An exposed β-sheet poses an awkward chemical problem: a binder must displace water from a shallow, largely nonpolar surface while accommodating the polar and charged loops around it. Here that surface belongs to the arginine repressor of Pseudoalteromonas.

Target sequence: MKKQSPLIQTIKELLKNEQVRSHYELSYYLAERGFDNVSQPQISRILNQLGAVSIKNAQGQAVYVLQRELMMPTLDTEVGELVIEVHHNEALVVVQTLPGAADIISRVLEKQSKKLHILAAIAGDDSVMILPNKIDGIDLLVKKIRQIFAVNL

Starting binder, a three-helix miniprotein: MSKSKKELQEAIVKSIAALLMELKKGGNATKIFEAATELFRLAKKNGIDLDEVFKAVVEELKKNQ

Predicted starting complex, target first:
């Protein structure tokens, strides 16, 4: 089993653990970890090899993410078979799951919690209780959750 | 905010946090949802800011983890 070079491994870790906004910031983090003199073309080549893409955040800043992390919503359609139904009242959302599946579903939702405006997701055994960031947005939140898990298509 | 309204808000916050902790321990999700709904409605009836309740619930859960 061939392992990736320490440089490539470090870059993957940095993209996962830091908000890397530029090649300059990546160079800075790499130098802190002992990888001096990594050139801009070398950085660009490694980012391309890893499938890293630049995505604008809410502030309009470009942030590098691994394409694998962007595909997490795509994996949600396969995980959606674990979701039975989505219920809500005026303030709370409940995602009903197969027994033992609530932890997986809550992790999927937490990865998108900022985009979905979720304040907290609390997983039991077969349900995830969701507190919206703003109660006024609960109807939109429910629609997005149903879309992610392909519920009531 | 009056003293009795503040005391009610604190009681509601602690009660919802406790219900969510019971959910994490495998408690009955339907009963927990129904009880939390009634506490939400009690807060709304008394003019308590529901967004603030939920923020306080999250802080309460952090203390109990």
């Amino acid at each position: 089993m061939k392992k990736q070079s320490p440089l490539i491994q470090t870059i993957k870790e940095l993209l996962k653990n830091e908000q890397v906004r530029s090649h300059y910031e990546l160079s800075y983090y790499l130098a802190e970890r002992g990888f001096d003199n990594v050139s801009q073309p070398q950085i660009s080549r490694i980012l391309n090899q890893l499938g890293a893409v630049s995505i604008k955040n809410a502030q309009g800043q470009a942030v590098y993410v691994l394409q694998r992390e962007l595909m997490m919503p795509t994996l949600d359609t396969e995980v959606g078979e674990l979701v039975i139904e989505v219920h809500h009242n005026e303030a709370l959302v409940v995602v009903q799951t197969l027994p033992g599946a609530a932890d997986i579903i809550s992790r999927v939702l937490e990865k998108q919690s900022k985009k979905l405006h979720i304040l907290a997701a609390i997983a039991g055994d077969d349900s995830v209780m969701i507190l919206p960031n703003k109660i006024d947005g609960i109807d939109l939140l429910v629609k997005k959750i149903r879309q992610i898990f392909a519920v009531n298509l | 905010m009056s003293k009795s309204k503040k005391e009610l808000q604190e009681a509601i916050v602690k009660s919802i946090a406790a219900l969510l902790m019971e959910l994490k321990k495998g408690g009955n999700a339907t009963k927990i949802f129904e009880a939390a709904t009634e506490l939400f409605r009690l807060a709304k009836k008394n003019g308590i800011d529901l967004d603030e309740v939920f923020k306080a619930v999250v802080e309460e859960l952090k203390k109990n983890q």

Every structure here is modelled, and every verdict on binding comes from a prediction rather than a measurement. Residues cited with numbers up to 65 are the binder's, and those from 88 upward are the target's. Each mutant is built on the best design so far, the incumbent, and compared with it.

Binder Lys24 rests against target Ile122, while Asp51 touches target Lys134 and hydrogen-bonds to the Ile135 backbone. What do K24W and D51Y do?

Result: Predicted binding is much weaker. Trp24 keeps Ile122, but Tyr51 shifts to Asn133. Losing the backbone bond may contribute, though the mutations are not separated.

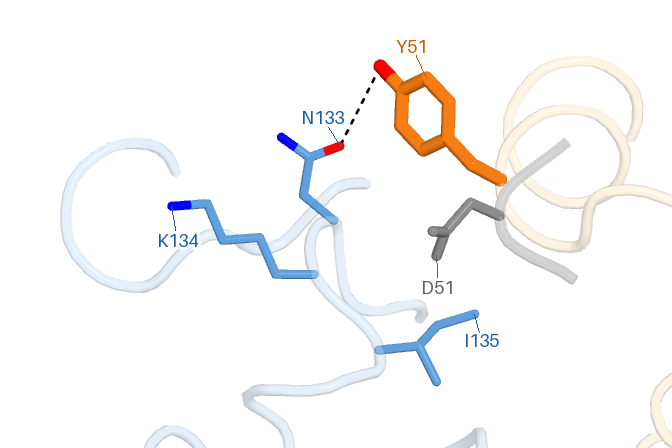
D51Y beside target Asn133, Lys134 and Ile135, with the old side chain gray, the new one orange and target residues blue. Here and below, any dashes link polar atoms that lie close in one sampled model; only those that persist from model to model count as bonds in the text.

Leu23 in helix 1 covers target Ile122, Gly124 and Met129, and Ala36 in helix 2 grazes Leu92. How does L23R with A36Y fare?

Result: The mutant ranks far worse and cannot be placed reliably on the target. A charge facing that nonpolar patch is a plausible cause.

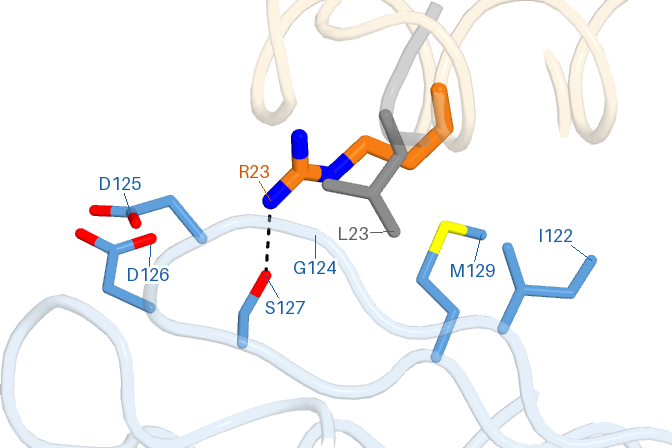
L23R with target residues including Ile122, Gly124 and Met129.

In helix 3, Leu50 meets target Ile135 and Val58 meets Leu119. What if both grow, through L50F and V58F?

Result: The modelled interface deteriorates. Phe50 adds Ala91 and Phe58 adds Ala120 to their old partners, so the contacts do not explain the decline.

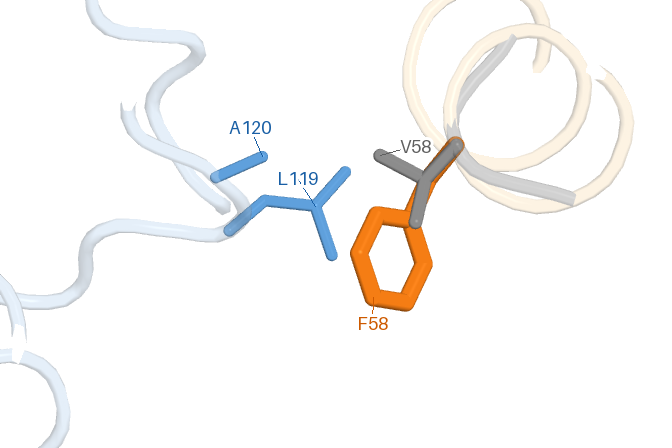
V58F near target Leu119 and Ala120, with the old binder laid onto the new pose.

Thr37 hydrogen-bonds to target Asn89, and Phe54 nestles among Ala91, Leu92, Leu131, Pro132 and Ile135. What follows from T37Y and F54W?

Result: Predicted binding is essentially unchanged, and the incumbent stays. Trp54 adds a hydrogen bond to the Ala91 backbone, while Tyr37 trades its bond for packing against Asn89 and Glu90. Gains and losses may cancel.

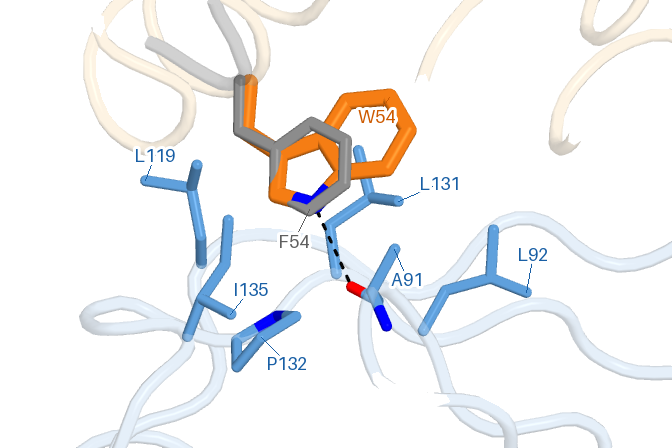
F54W among target Ala91, Leu92, Leu119, Leu131, Pro132 and Ile135.

Can tyrosines stand in for Ala36, which skims target Leu92, and Leu50, which leans on Ile135, as A36Y and L50Y?

Result: The pair is predicted to weaken binding. Tyr50 keeps Ile135, and Tyr36 bonds to the Ala91 backbone and reaches Leu92 and Leu131. However, Phe54 loses Ala91 and Leu92, suggesting competition for space.

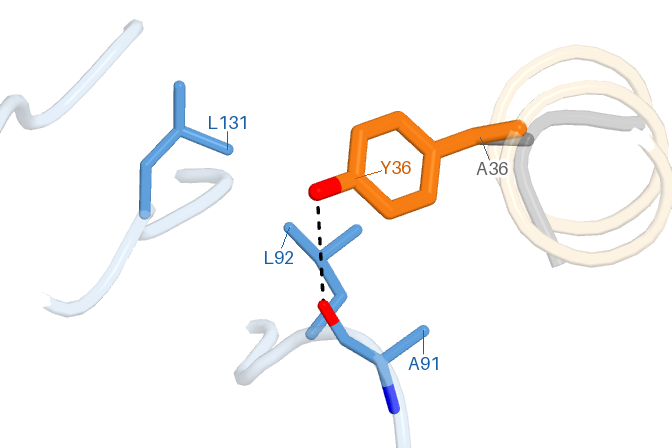
A36Y beside target Ala91, Leu92 and Leu131.

Late in helix 3, Val57 brushes target Leu131 and Leu61 sits against Ile122. What is the effect of V57M with L61P?

Result: The modelled interface deteriorates sharply. Met57 remains peripheral, Pro61 has no lasting contact, and Leu20 loses Ile122 and Leu131. Proline lacks a backbone NH and probably distorts the helix.

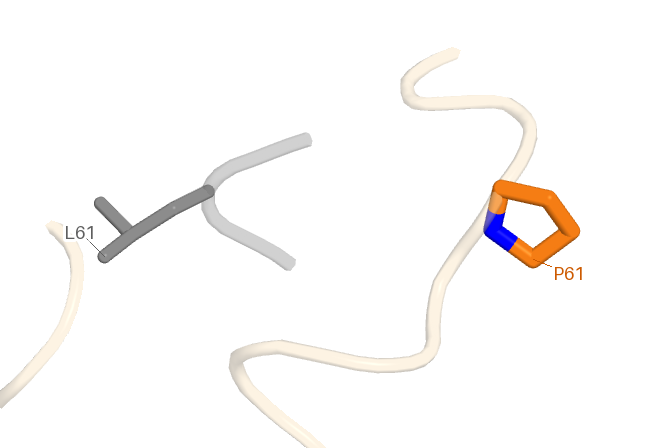
L61P, with the old binder laid onto the new pose and no target residue near enough to draw.

Leu20 lies across target Ile122, Met129 and Leu131, while Thr37 bonds to Asn89. Where do L20Y and T37N lead?

Result: Predicted binding is far weaker, with no dependable bound arrangement. Tyrosine may be too bulky or polar for the leucine's place on the sheet.

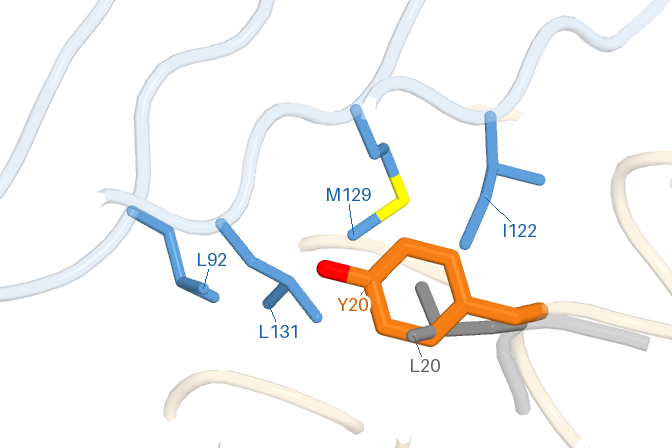
L20Y with target Leu92, Ile122, Met129 and Leu131.

Glu22 has no consistent target partner, and Ala36 only just reaches Leu92. Do E22P and A36G matter?

Result: This mutant ranks far worse. Neither new residue holds a target contact, and Leu23 loses Met129. Proline and glycine both disfavor helices, so the damage probably comes through the fold.

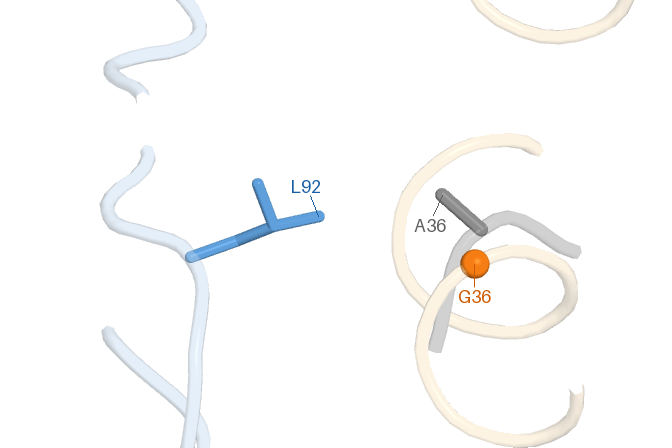
A36G beside target Leu92.

Phe33 spans target Asn89, Leu92, Val94 and Met129, and Arg41 forms a salt bridge with Glu90. What happens with F33T and R41N?

Result: The ranking hardly moves, and neither mutation is kept. Thr33 merely grazes Val94 and Met129, and Asn41 disengages. Binder Lys44 takes over the bridge to Glu90, which may compensate.

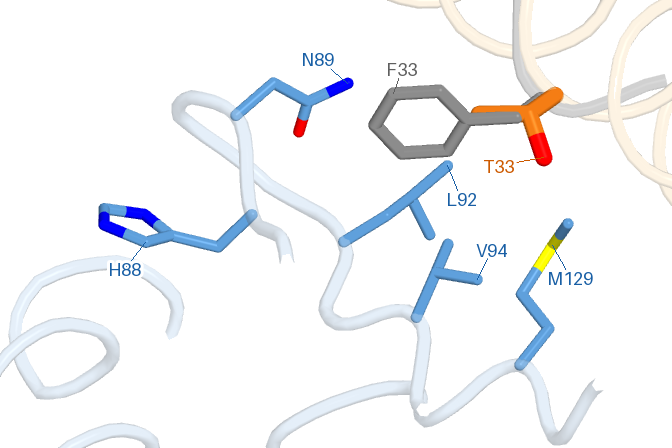
F33T among target His88, Asn89, Leu92, Val94 and Met129.

What about L23E, at the leucine covering target Ile122, Gly124 and Met129, together with L50F, at the one touching Ile135?

Result: The mutations are predicted to weaken binding greatly, and the binder's placement becomes uncertain. Burying a carboxylate is probably costly, echoing the earlier arginine at position 23.

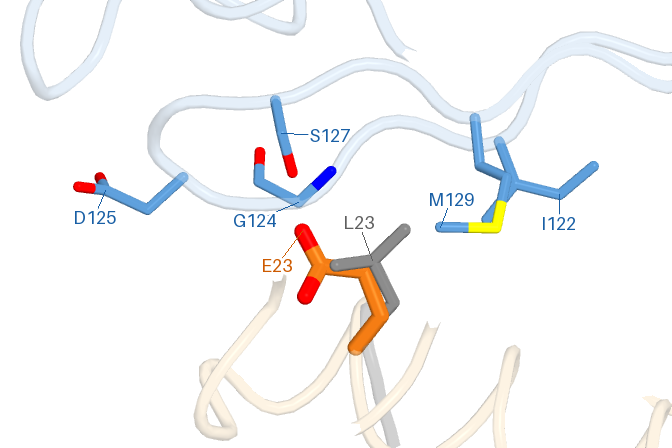
L23E laid onto the earlier design's pose, near target residues including Ile122, Gly124 and Met129.

F33M replaces the ring over target Asn89, Leu92, Val94 and Met129, and D51F replaces the aspartate engaging Lys134 and Ile135. How does this mutant compare?

Result: It ranks about level, leaving the incumbent in place. Met33 keeps the ring's partners, suggesting that a flexible nonpolar chain can serve here, while Phe51 moves to Asn133.

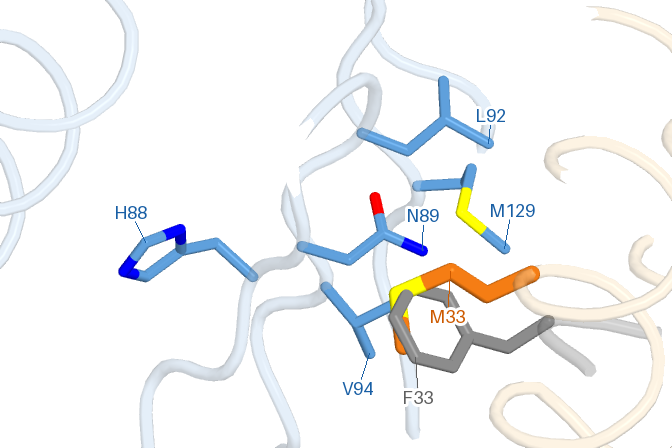
F33M among target His88, Asn89, Leu92, Val94 and Met129.

And if D51F comes with T37N, changing the residues that hydrogen-bond to the target's Ile135 backbone and Asn89, respectively?

Result: Predicted binding is much weaker. Asn37 still bonds to Asn89, and Phe51 again touches Asn133. Since D51F is tolerated alongside F33M, the lost backbone bond alone cannot explain this.

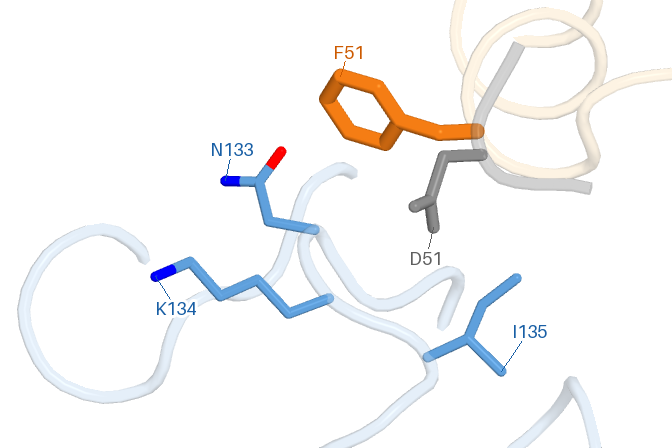
D51F beside target Asn133, Lys134 and Ile135.

Lys55 lightly touches target Leu119, and Val58 presses against it. What do K55I and V58Q bring?

Result: The mutant ranks worse. Ile55 stays marginal, and Gln58 hydrogen-bonds to the Leu119 backbone. That bond may not repay the cost of stripping water from the amide.

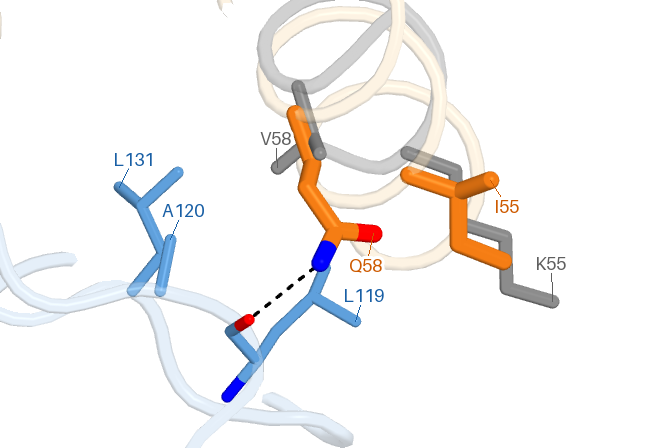
V58Q and K55I near target Leu119, Ala120 and Leu131.

Ala29 sits at the fringe of target Asp126 and Ser127, as Lys55 does at Leu119. How do A29S and K55R fare?

Result: Predicted binding is stronger, and this mutant becomes the incumbent. Ser29 hydrogen-bonds to Asp126, while Arg55 still only brushes Leu119. Phe40 replaces Phe54 against Leu92, and Val57 settles onto Leu131. Either the bond or the repacking could help.

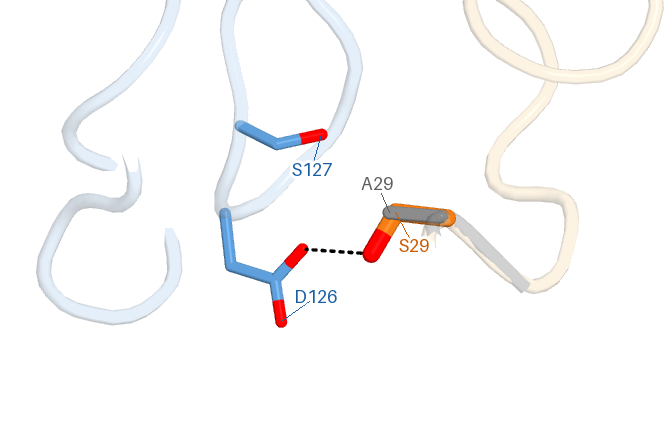
A29S beside target Asp126 and Ser127.

Leu20 covers target Ile122, Met129 and Leu131, and Phe33 covers Asn89, Leu92, Val94 and Met129. What if L20A and F33L trim both?

Result: The modelled interface deteriorates. Ala20 scarcely reaches Ile122, and Leu33 retains only Val94 and Met129. Given the earlier tolerance at position 33, lost packing at 20 is the likelier cause.

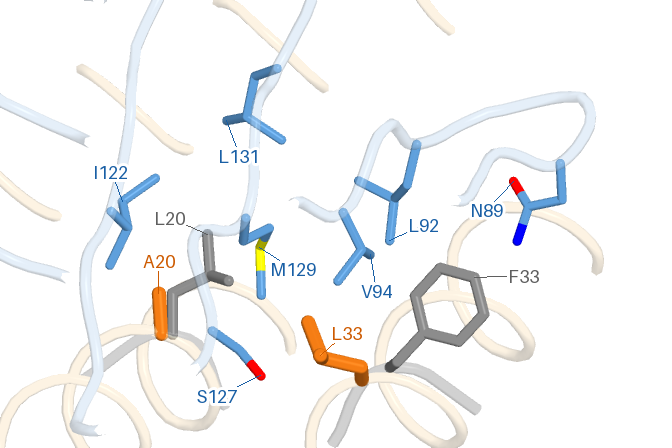
F33L and L20A with target residues including Leu92, Val94, Ile122 and Met129.

What if the same Leu20 grows against the sheet through L20W, while T37M replaces the threonine bonded to target Asn89?

Result: The mutant ranks far worse, and no trustworthy complex emerges. Tryptophan may overfill the space, although position 37 changes too, as it does alongside Tyr20.

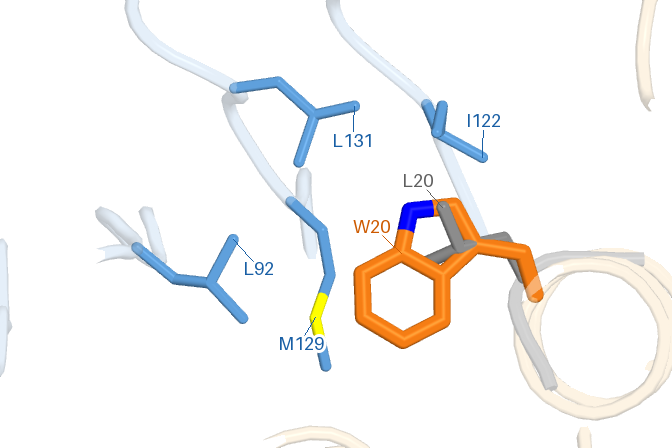
L20W with target Leu92, Ile122, Met129 and Leu131.

In the incumbent, Ser29 bonds to target Asp126, and Phe54 contacts Leu131, Pro132 and Ile135. What comes of S29A with F54I?

Result: The modelled interface improves, and both mutations carry forward. Ala29 gives up the hydrogen bond. Ile54 keeps Leu131 and Pro132 and exchanges Ile135 for Ala91, while Asp51 and Thr37 add packing against Ile135 and Asn89. The smaller side chain may let the helices seat better, though its effect is not isolated.

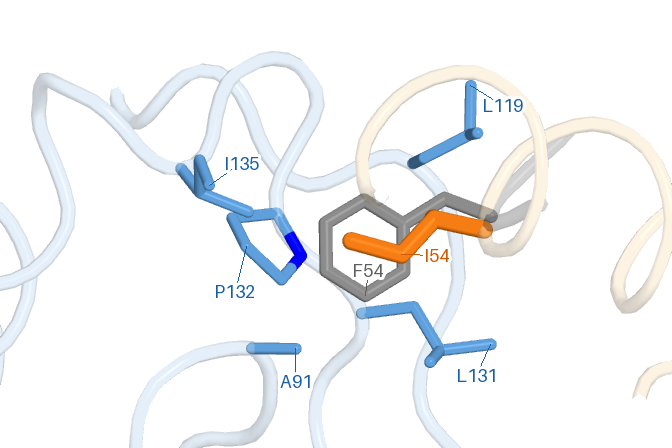
F54I among target Ala91, Leu119, Leu131, Pro132 and Ile135.

Glu10 makes no regular target contact, and Ala36 has only a glancing one with Leu92. What do E10D and A36I change?

Result: Predicted binding stays about the same, so the incumbent remains. Asp10 is still unengaged, and Ile36 now rests on Leu92, apparently to little benefit.

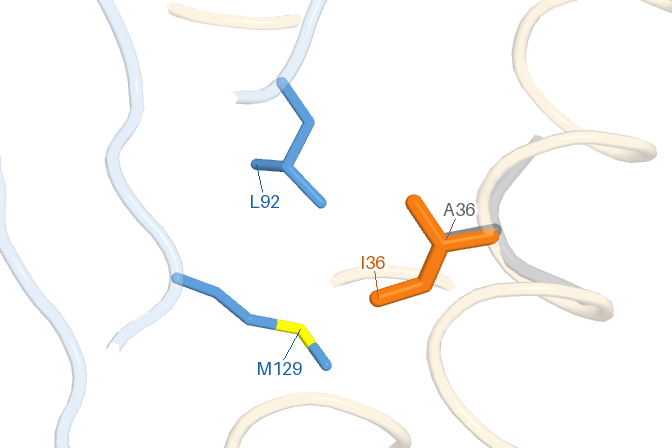
A36I beside target Leu92 and Met129.

Leu23 still covers target Ile122, Gly124 and Met129, whereas Leu42 has no stable target partner. How does L23F with L42D rank?

Result: It roughly ties the incumbent and is not adopted. Phe23 extends to Ala123, Ser127 and Val128, but Leu20 loses Met129. The ring seems to fit, with any gain perhaps offset by that loss or by Asp42, which stays off the interface.

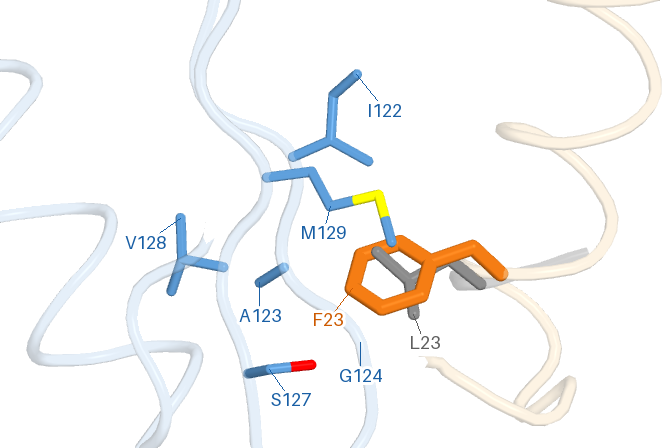
L23F among target Ile122, Ala123, Gly124, Ser127, Val128 and Met129.

The best design overall is the incumbent produced by S29A and F54I. With position 29 back to alanine, it differs from the start only by K55R and F54I, yet it ranks far better and its interface is confidently predicted.

Final sequence: MSKSKKELQEAIVKSIAALLMELKKGGNATKIFEAATELFRLAKKNGIDLDEVIRAVVEELKKNQ

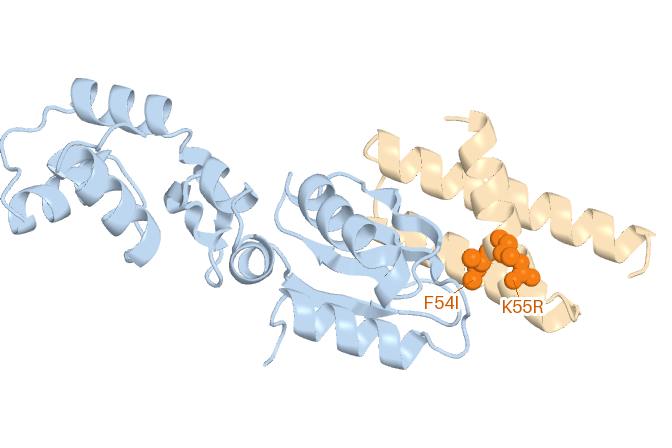
The final complex, with the target pale blue, the binder pale orange and side chains that differ from the start as orange spheres.

What does this target want from a binder? The predictions favor medium-sized nonpolar side chains across the sheet: Leu20, Leu23 and Leu61 around target Ile122, Val58 on Leu119, Leu50 on Ile135, and Ile54 against Ala91, Leu131 and Pro132, with Arg55 alongside. Position 23 appears to accept phenylalanine, and position 33, over Leu92 and Val94, is comparatively forgiving.

At the rim, the favored design keeps Thr37 bonded to target Asn89, Asp51 bonded to the Ile135 backbone, and a positive charge opposite Glu90. Because the mutations come in pairs, lessons about single positions remain inferences. The predictions argue against charge at 23, much smaller or larger residues at 20, tyrosine at 36, and proline or glycine within helices. Extra contacts or hydrogen bonds alone do not ensure stronger predicted binding.